# Fitting an antibody to a charged helix and its neighbouring loops

How can an antibody grip a surface where long, flexible arginines and lysines lie beside nonpolar side chains and exposed backbone? Charged groups are comfortable in water, and a binder that buries them must offer something in return. That was the problem posed by this site on the UPF0235 protein KDA68_10360, from a Planctomycetaceae bacterium. All structures and outcomes here came from prediction, with nothing measured at the bench.

Target sequence: MSDLPPYLEAHPDGVLVTVQARAGGSRNAITETQGDALKMMVTQVPEKGKANKVLCEVLARGLGLRKSQVELISGETSPRKKFLIRGTTVDELALRLASN

Starting antibody Fv: VH: EVQLLESGGGLVQPGGSLRLSCAASGFNIIDEWMMWVRQAPGKGLEWVSGIAFFNSFAVYADSVKGRFTISRDNSKNTLYLQMNSLRAEDTAVYYCAYDPVVFIDPGDIDIWGQGTMVTVSS VL: DIQMTQSPSTLSASVGDRVTITCRASQSIDDDLAWYQQKPGKAPKLLIYKADNLASGVPSRFSGSGSGTEFTLTISSLQPDDFATYYCQQDEYGITFGQGTKVEIK

Predicted structure:
């Protein structure tokens, strides 16, 4: 089978992704895919959900998904967040995260 | 300064193929959500395809899916659109464009090339 | 599939007029709407992003408003440089453009 990232969990509607986020950074990026969380950075400061919306956009544009597939499920005010990515599987998403 | 320069357009018969190129300068295309947008003569804008900046995964409009392939060569800083099984309705000016996601706040298509004309006609 | 419908399709106006263009989405797109200006023979130019944010270098006579399904581009006092075609664009459900609104000199 394979060593699937531990931050990917199957969900009835797709895949739950655990993200460790840093707001107010120097760039918008997926910064690390190896570990117990997907590490991400956004330039937007954490206020009124703006950083969370940018994280959704970075996931969508970075991984070739539509924005509507990506939803923040928990951690709105926390740097550790869970996103639901609809319309995909753990195996498919793991492949997208390994391709760079 | 940032520039995008499309090339490879021309006249082709229905069922034919063309490959468009978009040479980028002033930035690295691996860092950005690069895309193709087209405009038929006298008509509006239509998004055609984009390429993900993290994993190079391609996304296509339904109208071109299965016929067009977007790709890039990071060593040449060049984006490509391979167009196969061309139809008359593919006749358009094709623009290369990008949304500056990685180093600027995302949310808009801010940079466009000059366009290259593709004509599909008998 | 999401449809973006602009109105009017064509608008005749004089320099100094207040111009309003409407864009309606077939389903909610929150604030993920941009406005572009395009002149003949030129590439589109970004005017407004995220419904109401003015892009860099765009004159303050341009403004955007709306959220959900209905959005408006306003030019407070039309200038000669503003005769062009305007497009709205959403990117919540992939990228889709409206059909365009041509602003012509009266």
């Amino acid at each position: 089978m394979s060593d699937l990232p531990p931050y990917l969990e199957a969900h009835p509607d797709g895949v739950l992704v655990t993200v460790q986020a840093r707001a107010g950074g120097s760039r918008n990026a997926i910064t690390e895919t190896q570990g117990d969380a997907l590490k991400m950075m956004v330039t937007q400061v954490p206020e009124k959900g703006k950083a969370n919306k940018v994280l959704c956009e970075v996931l969508a544009r970075g991984l070739g998904l539509r924005k509507s597939q990506v939803e923040l499920i928990s951690g709105e005010t926390s740097p550790r967040k869970k996103f639901l990515i609809r319309g995909t599987t753990v195996d498919e998403l793991a492949l997208r995260l390994a391709s760079n | 300064e940032v520039q995008l320069l499309e090339s490879g357009g021309g006249l082709v018969q229905p069922g034919g193929s063309l490959r468009l190129s978009c040479a980028a300068s002033g930035f690295n295309i691996i860092d950005e959500w690069m895309m193709w947008v087209r405009q038929a003569p006298g008509k509006g804008l239509e998004w055609v395809s984009g390429i993900a900046f993290f994993n190079s995964f391609a996304v296509y409009a339904d109208s071109v899916k299965g016929r067009f392939t977007i790709s890039r060569d990071n060593s040449k800083n060049t984006l490509y659109l391979q167009m196969n099984s061309l139809r008359a309705e593919d006749t358009a000016v094709y623009y290369c464009a990008y949304d500056p996601v990685v180093f600027i706040d995302p949310g808009d298509i801010d940079i466009w090339g000059q366009g290259t004309m593709v004509t599909v006609s008998s | 599939d999401i449809q973006m419908t602009q109105s009017p399709s064509t608008l005749s106006a004089s320099v100094g007029d207040r111009v309003t263009i409407t864009c309606r989405a077939s389903q909610s797109i929150d604030d993920d709407l941009a406005w572009y200006q395009q002149k003949p023979g030129k590439a589109p130019k970004l005017l407004i992003y995220k419904a109401d944010n003015l892009a860099s270098g765009v004159p303050s006579r341009f403004s955007g408003s709306g959220s959900g399904t209905e959005f408006t581009l306003t030019i407070s006092s039309l200038q000669p440089d503003d005769f062009a075609t305007y497009y709205c664009q959403q990117d919540e459900y992939g990228i889709t453009f409206g059909q365009g609104t041509k602003v012509e000199i009266k």

Residues are numbered sequentially along each chain, without an antibody numbering scheme. Each mutant was built on, and compared with, the best design so far, which we call the template.

## 1. Light D91E

Light D91E was expected to reduce affinity sharply. In the template, this CDR-L3 aspartate formed salt bridges with the target's Arg61 and Lys67, while the mutant had no reliable binding pose. Glutamate keeps the charge but adds a methylene group, so the likely problem was reach or room.

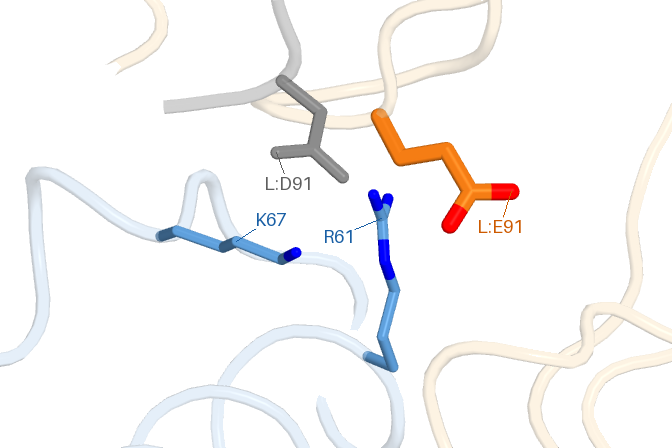
Light D91E beside target Arg61 and Lys67, with the old side chain gray, the new one orange and the target's residues blue. The close-ups each come from a single predicted structure, whose polar contacts are dashed; the discussion ignores those that don't recur across predictions.

## 2. Heavy F54I + F57D, light G94P

Heavy F54I + F57D with light G94P was also expected to reduce affinity greatly. Heavy Phe54 had nestled among target Ile30, Thr33, Gly62, Leu63 and Leu97, heavy Phe57 had rested on target Arg96, and light Gly94 had grazed target Arg66. No dependable pose remained. Losing two aromatic rings is a plausible cause, though proline also restricts a loop's shape.

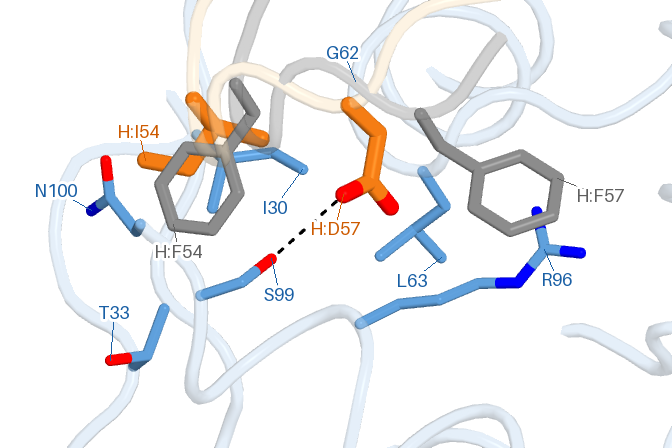
Heavy F54I + F57D near target Ile30, Thr33, Gly62, Leu63 and Arg96.

## 3. Heavy A52L + F53I, light G94S

A large expected reduction in affinity followed heavy A52L + F53I with light G94S. In CDR-H2, Ala52 had touched target Leu63, and Phe53 had covered target Val58, Arg61 and Gly62. The mutant could not be placed with confidence. Both heavy substitutions were nonpolar, suggesting that shape mattered, although the serine could not be ruled out.

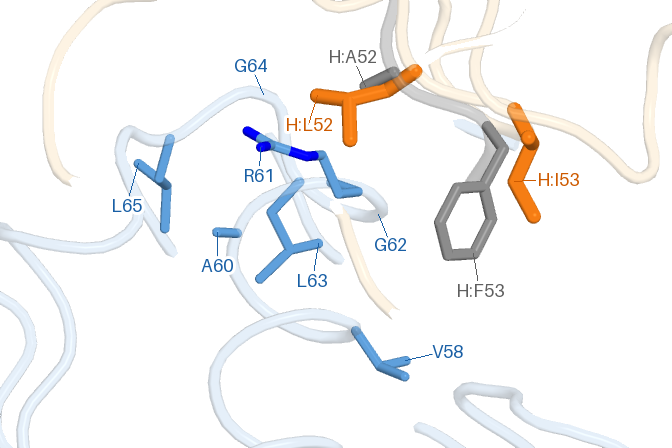
Heavy A52L + F53I laid onto the template's pose, near target Val58, Arg61, Gly62 and Leu63.

## 4. Heavy V102A, light D30Y + D91G

Heavy V102A with light D30Y + D91G was expected to reduce affinity. Light Tyr30 lost the aspartate's salt bridge to target Lys53, and light Gly91 replaced two salt bridges with a backbone hydrogen bond to target Arg61. Heavy residue 102 exchanged its backbone bond to target Asn28 for contact with Arg61. A new bridge from heavy Asp31 to target Arg27 apparently did not compensate.

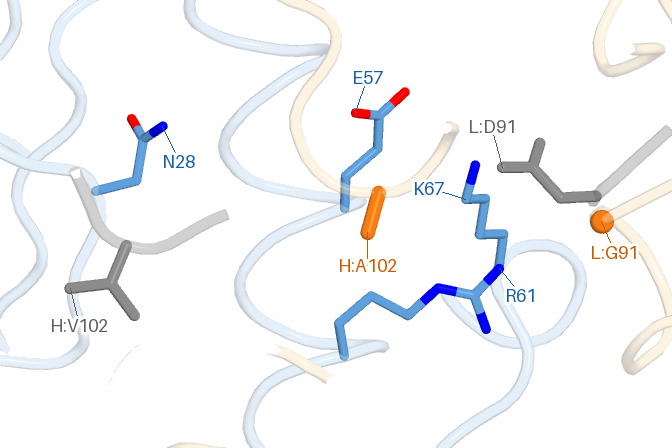
Light D91G and heavy V102A with target Asn28, Glu57, Arg61 and Lys67.

## 5. Heavy A52R + D105S

With heavy A52R + D105S, affinity was expected to fall steeply, and no convincing pose emerged. Heavy Asp105 had only brushed target Thr43 and Gln44, whereas heavy Ala52 sat against target Leu63. Suspicion therefore fell on the arginine, a long cation replacing a methyl group on an already basic surface.

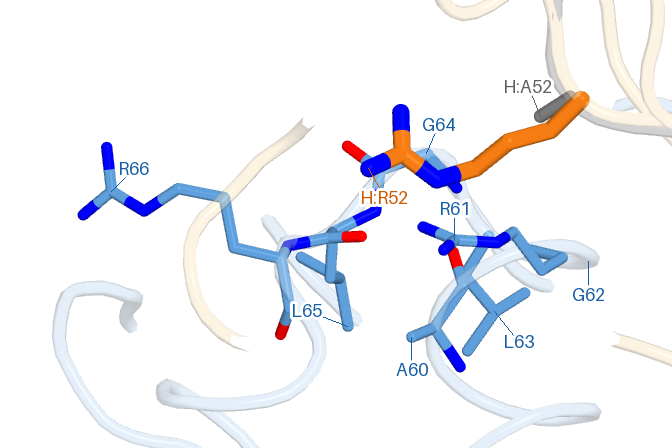
Heavy A52R laid onto the template's pose, beside target residues Ala60 through Arg66.

## 6. Heavy F103G

Heavy F103G was expected to reduce affinity. This CDR-H3 ring had lain against target Arg27. Glycine offered a backbone hydrogen bond to target Asn28, but neighbouring heavy Val102 lost its own. The mutant probably paid for the missing ring, and perhaps for a more flexible loop.

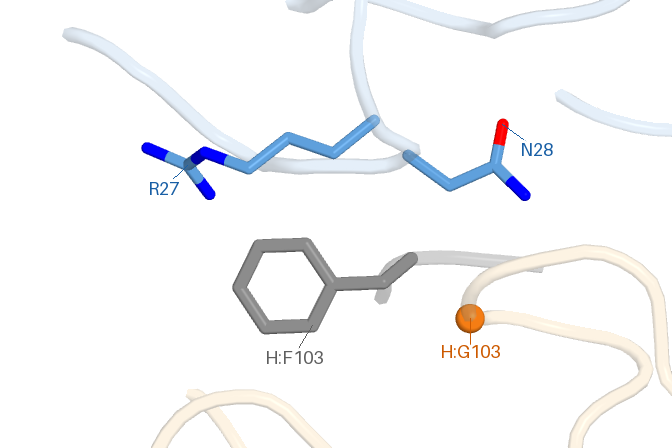
Heavy F103G beside target Arg27 and Asn28.

## 7. Light D32Q + D91W + E92Y

Light D32Q + D91W + E92Y was expected to reduce affinity severely. Light Asp32 and Asp91 had both paired with target Lys67, and light Glu92 had bonded to target Ser68 through its backbone. No trustworthy pose survived. Removing three acids and adding two large rings presumably spoiled both charge and fit.

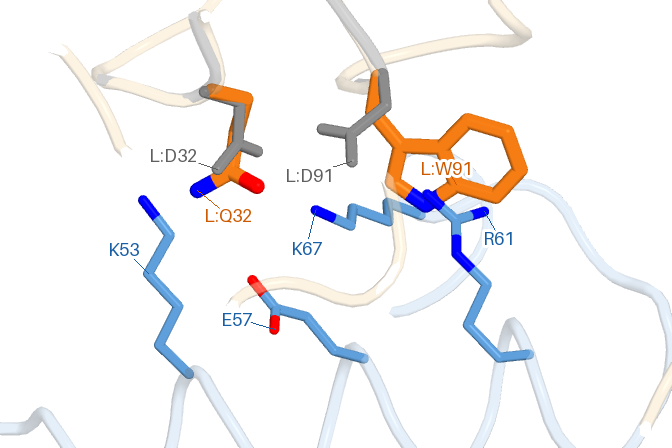
Light D32Q + D91W laid onto the template's pose, with target Lys53, Glu57, Arg61 and Lys67.

## 8. Light E92K

Light E92K was expected to enhance affinity, and it became the template. Lysine preserved the backbone hydrogen bonds to target Ser68 and added packing against that residue, though light Asp30 lost its bridge to target Lys53. Why add a cation to a basic site? The glutamate had formed no salt bridge, so lysine's hydrocarbon stem may have mattered more than its charge.

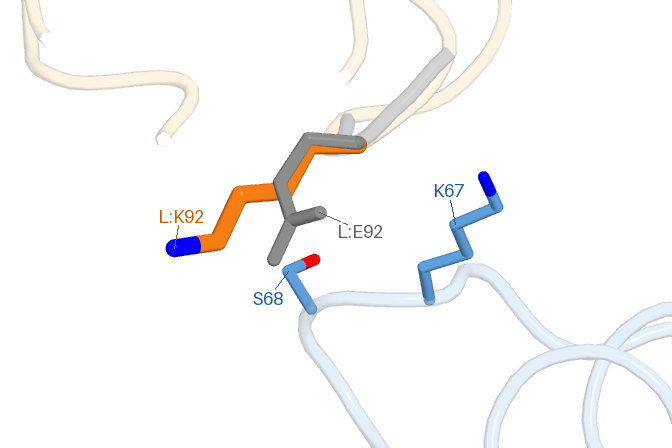
Light E92K next to target Lys67 and Ser68.

## 9. Heavy W33F

Heavy W33F left expected affinity essentially unchanged, and the template stayed. Both rings lay against target Arg61 from CDR-H1. An aromatic face suits arginine's flat, charged end, and the smaller ring seemed sufficient.

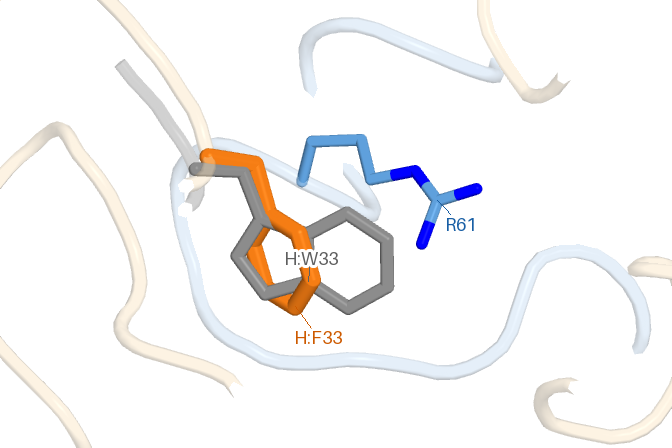
Heavy W33F against target Arg61.

## 10. Heavy N55I, light K92L + Y93E

Little change in affinity was expected from heavy N55I with light K92L + Y93E, which was set aside. Light Leu92 extended its contacts to target Lys67, and light Glu93 gained a salt bridge to target Arg66. Heavy Ile55, however, traded asparagine's hydrogen bond to the backbone of target Arg96 for packing, while heavy Ala52 and Phe54 lost touch with target Leu63. Gains and losses may have cancelled.

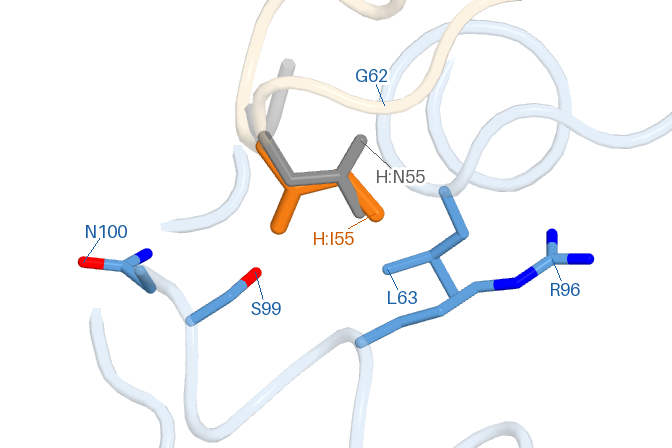
Heavy N55I among target Gly62, Leu63, Arg96, Ser99 and Asn100.

## 11. Heavy A52R + D99E

Heavy A52R + D99E brought a large expected reduction in affinity and no credible pose. Arginine again replaced the alanine facing target Leu63, reinforcing the suspicion of crowding. But heavy Asp99 had formed a salt bridge with target Arg61, so lengthening it could also have contributed.

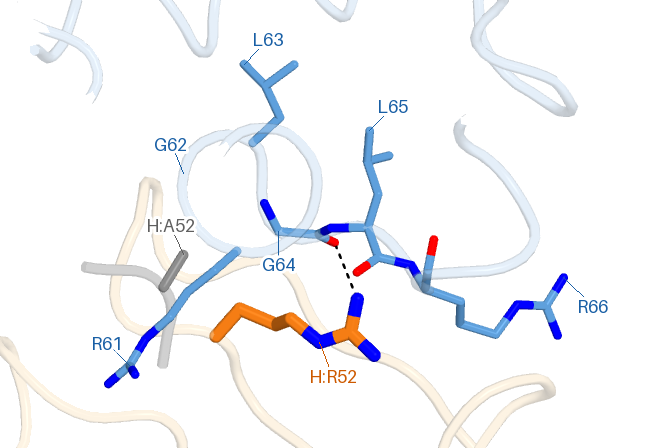
Heavy A52R beside target residues Arg61 through Arg66.

## 12. Heavy F53D

On its own, heavy F53D was expected to reduce affinity drastically. Phenylalanine had covered target Val58, Arg61 and Gly62, with a backbone bond to Arg61. Aspartate hardly reached the helix, and light Asp91 lost its bridge to target Arg61 too. Despite the nearby positive charge, this spot apparently needed a broad nonpolar surface.

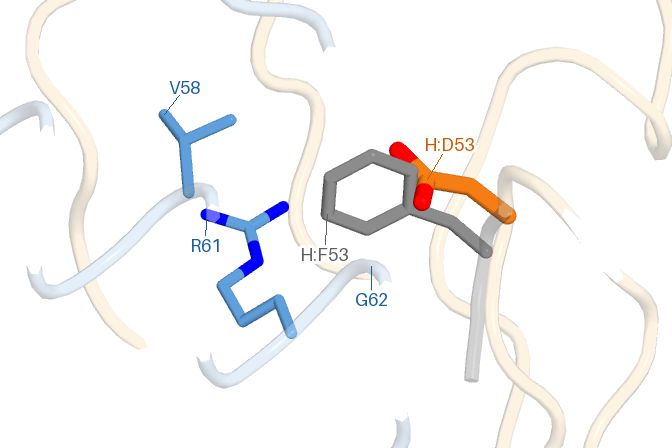
Heavy F53D facing target Val58, Arg61 and Gly62.

## 13. Light K92L + G94W

Light K92L + G94W was expected to enhance affinity, and both substitutions entered the template. Leucine packed against target Lys67 and Ser68 and made backbone bonds to both. Where glycine had merely skimmed target Arg66, tryptophan spread across the loop formed by Gly64, Leu65 and Arg66. The added coverage probably helped, although this mutant could not apportion the credit.

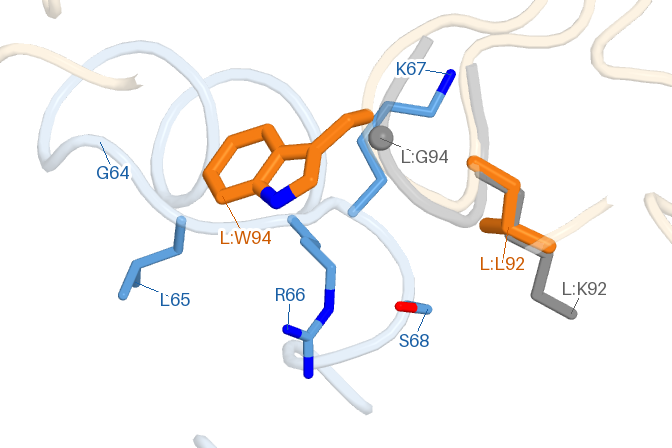
Light K92L + G94W along target residues Gly64 through Ser68.

## 14. Light W94Q

Affinity was expected to drop with light W94Q. Glutamine hydrogen-bonded to target Arg66 but gave up target Gly64 and Leu65, and light Asp91 lost its backbone bond to target Arg61. This single substitution suggested that tryptophan's broad contact was worth more than one polar bond.

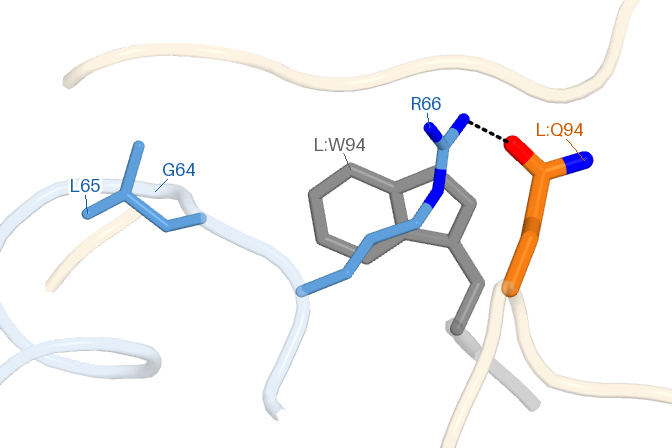
Light W94Q beside target Gly64, Leu65 and Arg66.

## 15. Heavy F53D

Repeated on the newer template, heavy F53D was again expected to reduce affinity greatly. Aspartate made only glancing contact with target Arg61 and Gly62, and heavy Ala52 once more left target Leu63. The remodelled light chain evidently could not make up for this ring.

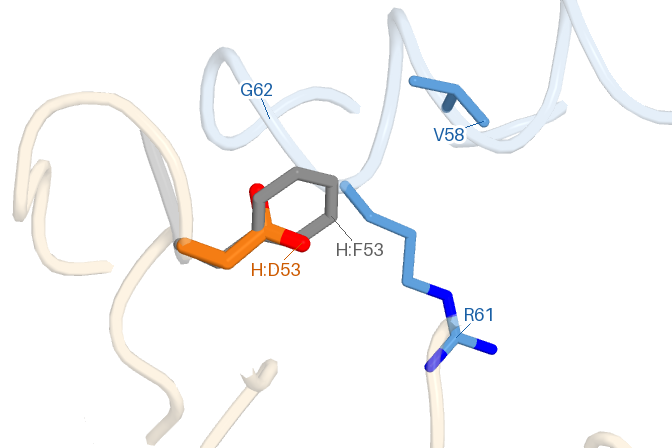
Heavy F53D with target Val58, Arg61 and Gly62.

## 16. Light D31E + Y93L + W94M

For light D31E + Y93L + W94M, the expected reduction in affinity was large. The pose shifted: light Glu31 lost the bridge to target Lys53, light Met94 found no stable partner, and light residue 93 moved from target Ser68 to Gly64 and Arg96. Heavy Trp33 also left target Arg61. So broad a rearrangement could not be traced to one substitution.

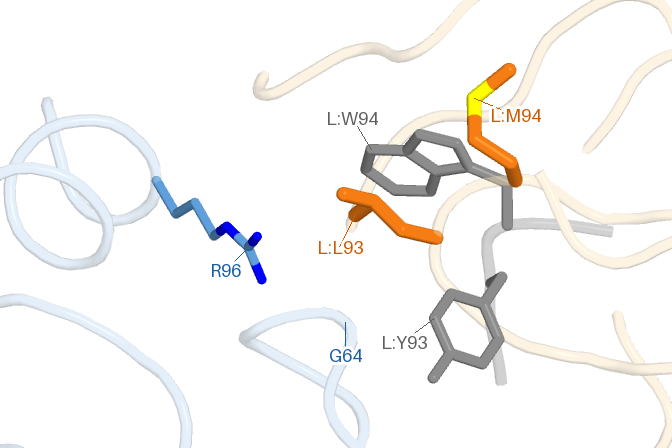
Light Y93L + W94M near target Gly64 and Arg96, with the template laid onto the new pose.

## 17. Heavy F53L + F57W, light W94D

Heavy F53L + F57W with light W94D was expected to reduce affinity strongly. Heavy Leu53 held target Arg61 but lost Val58 and Gly62. Light Asp94 formed a salt bridge with target Arg66 but abandoned Gly64 and Leu65. Heavy Trp57 added contact with target Leu95 and a bond to the backbone of Arg96, seemingly too little to offset two lost rings.

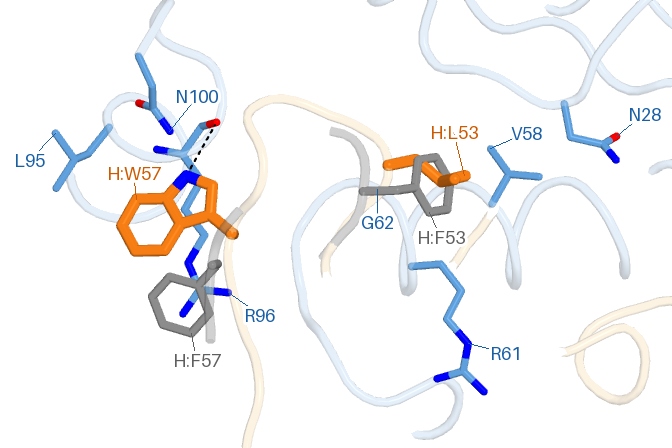
Heavy F53L + F57W near target Val58, Arg61, Gly62, Leu95 and Arg96.

## 18. Heavy I30S + W33F, light Y93E

Heavy I30S + W33F with light Y93E was expected to enhance affinity, and all three were kept. Heavy residue 30 made no lasting target contact before or after, and heavy Phe33 still lay on target Arg61. Light Glu93 retained tyrosine's packing against target Ser68, adding a hydrogen bond to it and a salt bridge to target Arg66. That made glutamate the likeliest contributor, though it was never tested alone.

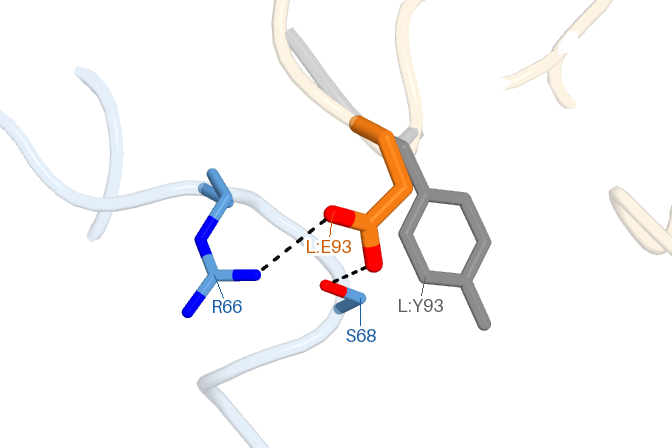
Light Y93E with target Arg66 and Ser68.

## What the target asked of a binder

Mutant 18 was the best design overall, with a confidently modelled interface and far higher expected affinity than the start. It carried heavy I30S + W33F and light E92L + Y93E + G94W.

Final antibody Fv: VH: EVQLLESGGGLVQPGGSLRLSCAASGFNISDEFMMWVRQAPGKGLEWVSGIAFFNSFAVYADSVKGRFTISRDNSKNTLYLQMNSLRAEDTAVYYCAYDPVVFIDPGDIDIWGQGTMVTVSS VL: DIQMTQSPSTLSASVGDRVTITCRASQSIDDDLAWYQQKPGKAPKLLIYKADNLASGVPSRFSGSGSGTEFTLTISSLQPDDFATYYCQQDLEWITFGQGTKVEIK

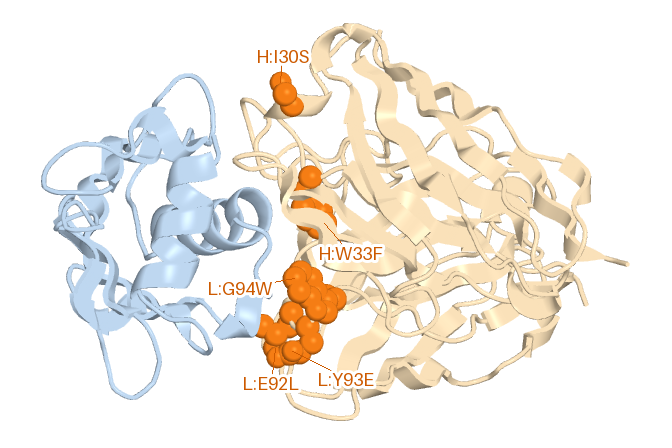
The final complex, with the target pale blue, the binder pale orange and side chains that differ from the start as orange spheres.

On the heavy chain, the predictions favored aromatic cover for the target's helix: Phe53 over target Val58, Arg61 and Gly62, and either phenylalanine or tryptophan at heavy 33. Heavy Phe103 was preferred to glycine. Small heavy Ala52 and aromatic heavy Phe54 and Phe57 also looked worth keeping, though they were only changed in combination.

On the light chain, the predictions favored a short aspartate at 91 between target Arg61 and Lys67, and tryptophan at 94 across the target's Gly64 to Arg66 loop. With less direct evidence, they supported leucine at light 92, glutamate at light 93 for target Arg66 and Ser68, and aspartates at light 31 and 32 for the target's lysines.

They argued against lengthening light Asp91, crowding heavy 52, or replacing the rings at heavy 53 and light 94 with polar groups. Even on this basic surface, the predictions favored an acid only where it could pair with a charge without sacrificing packing.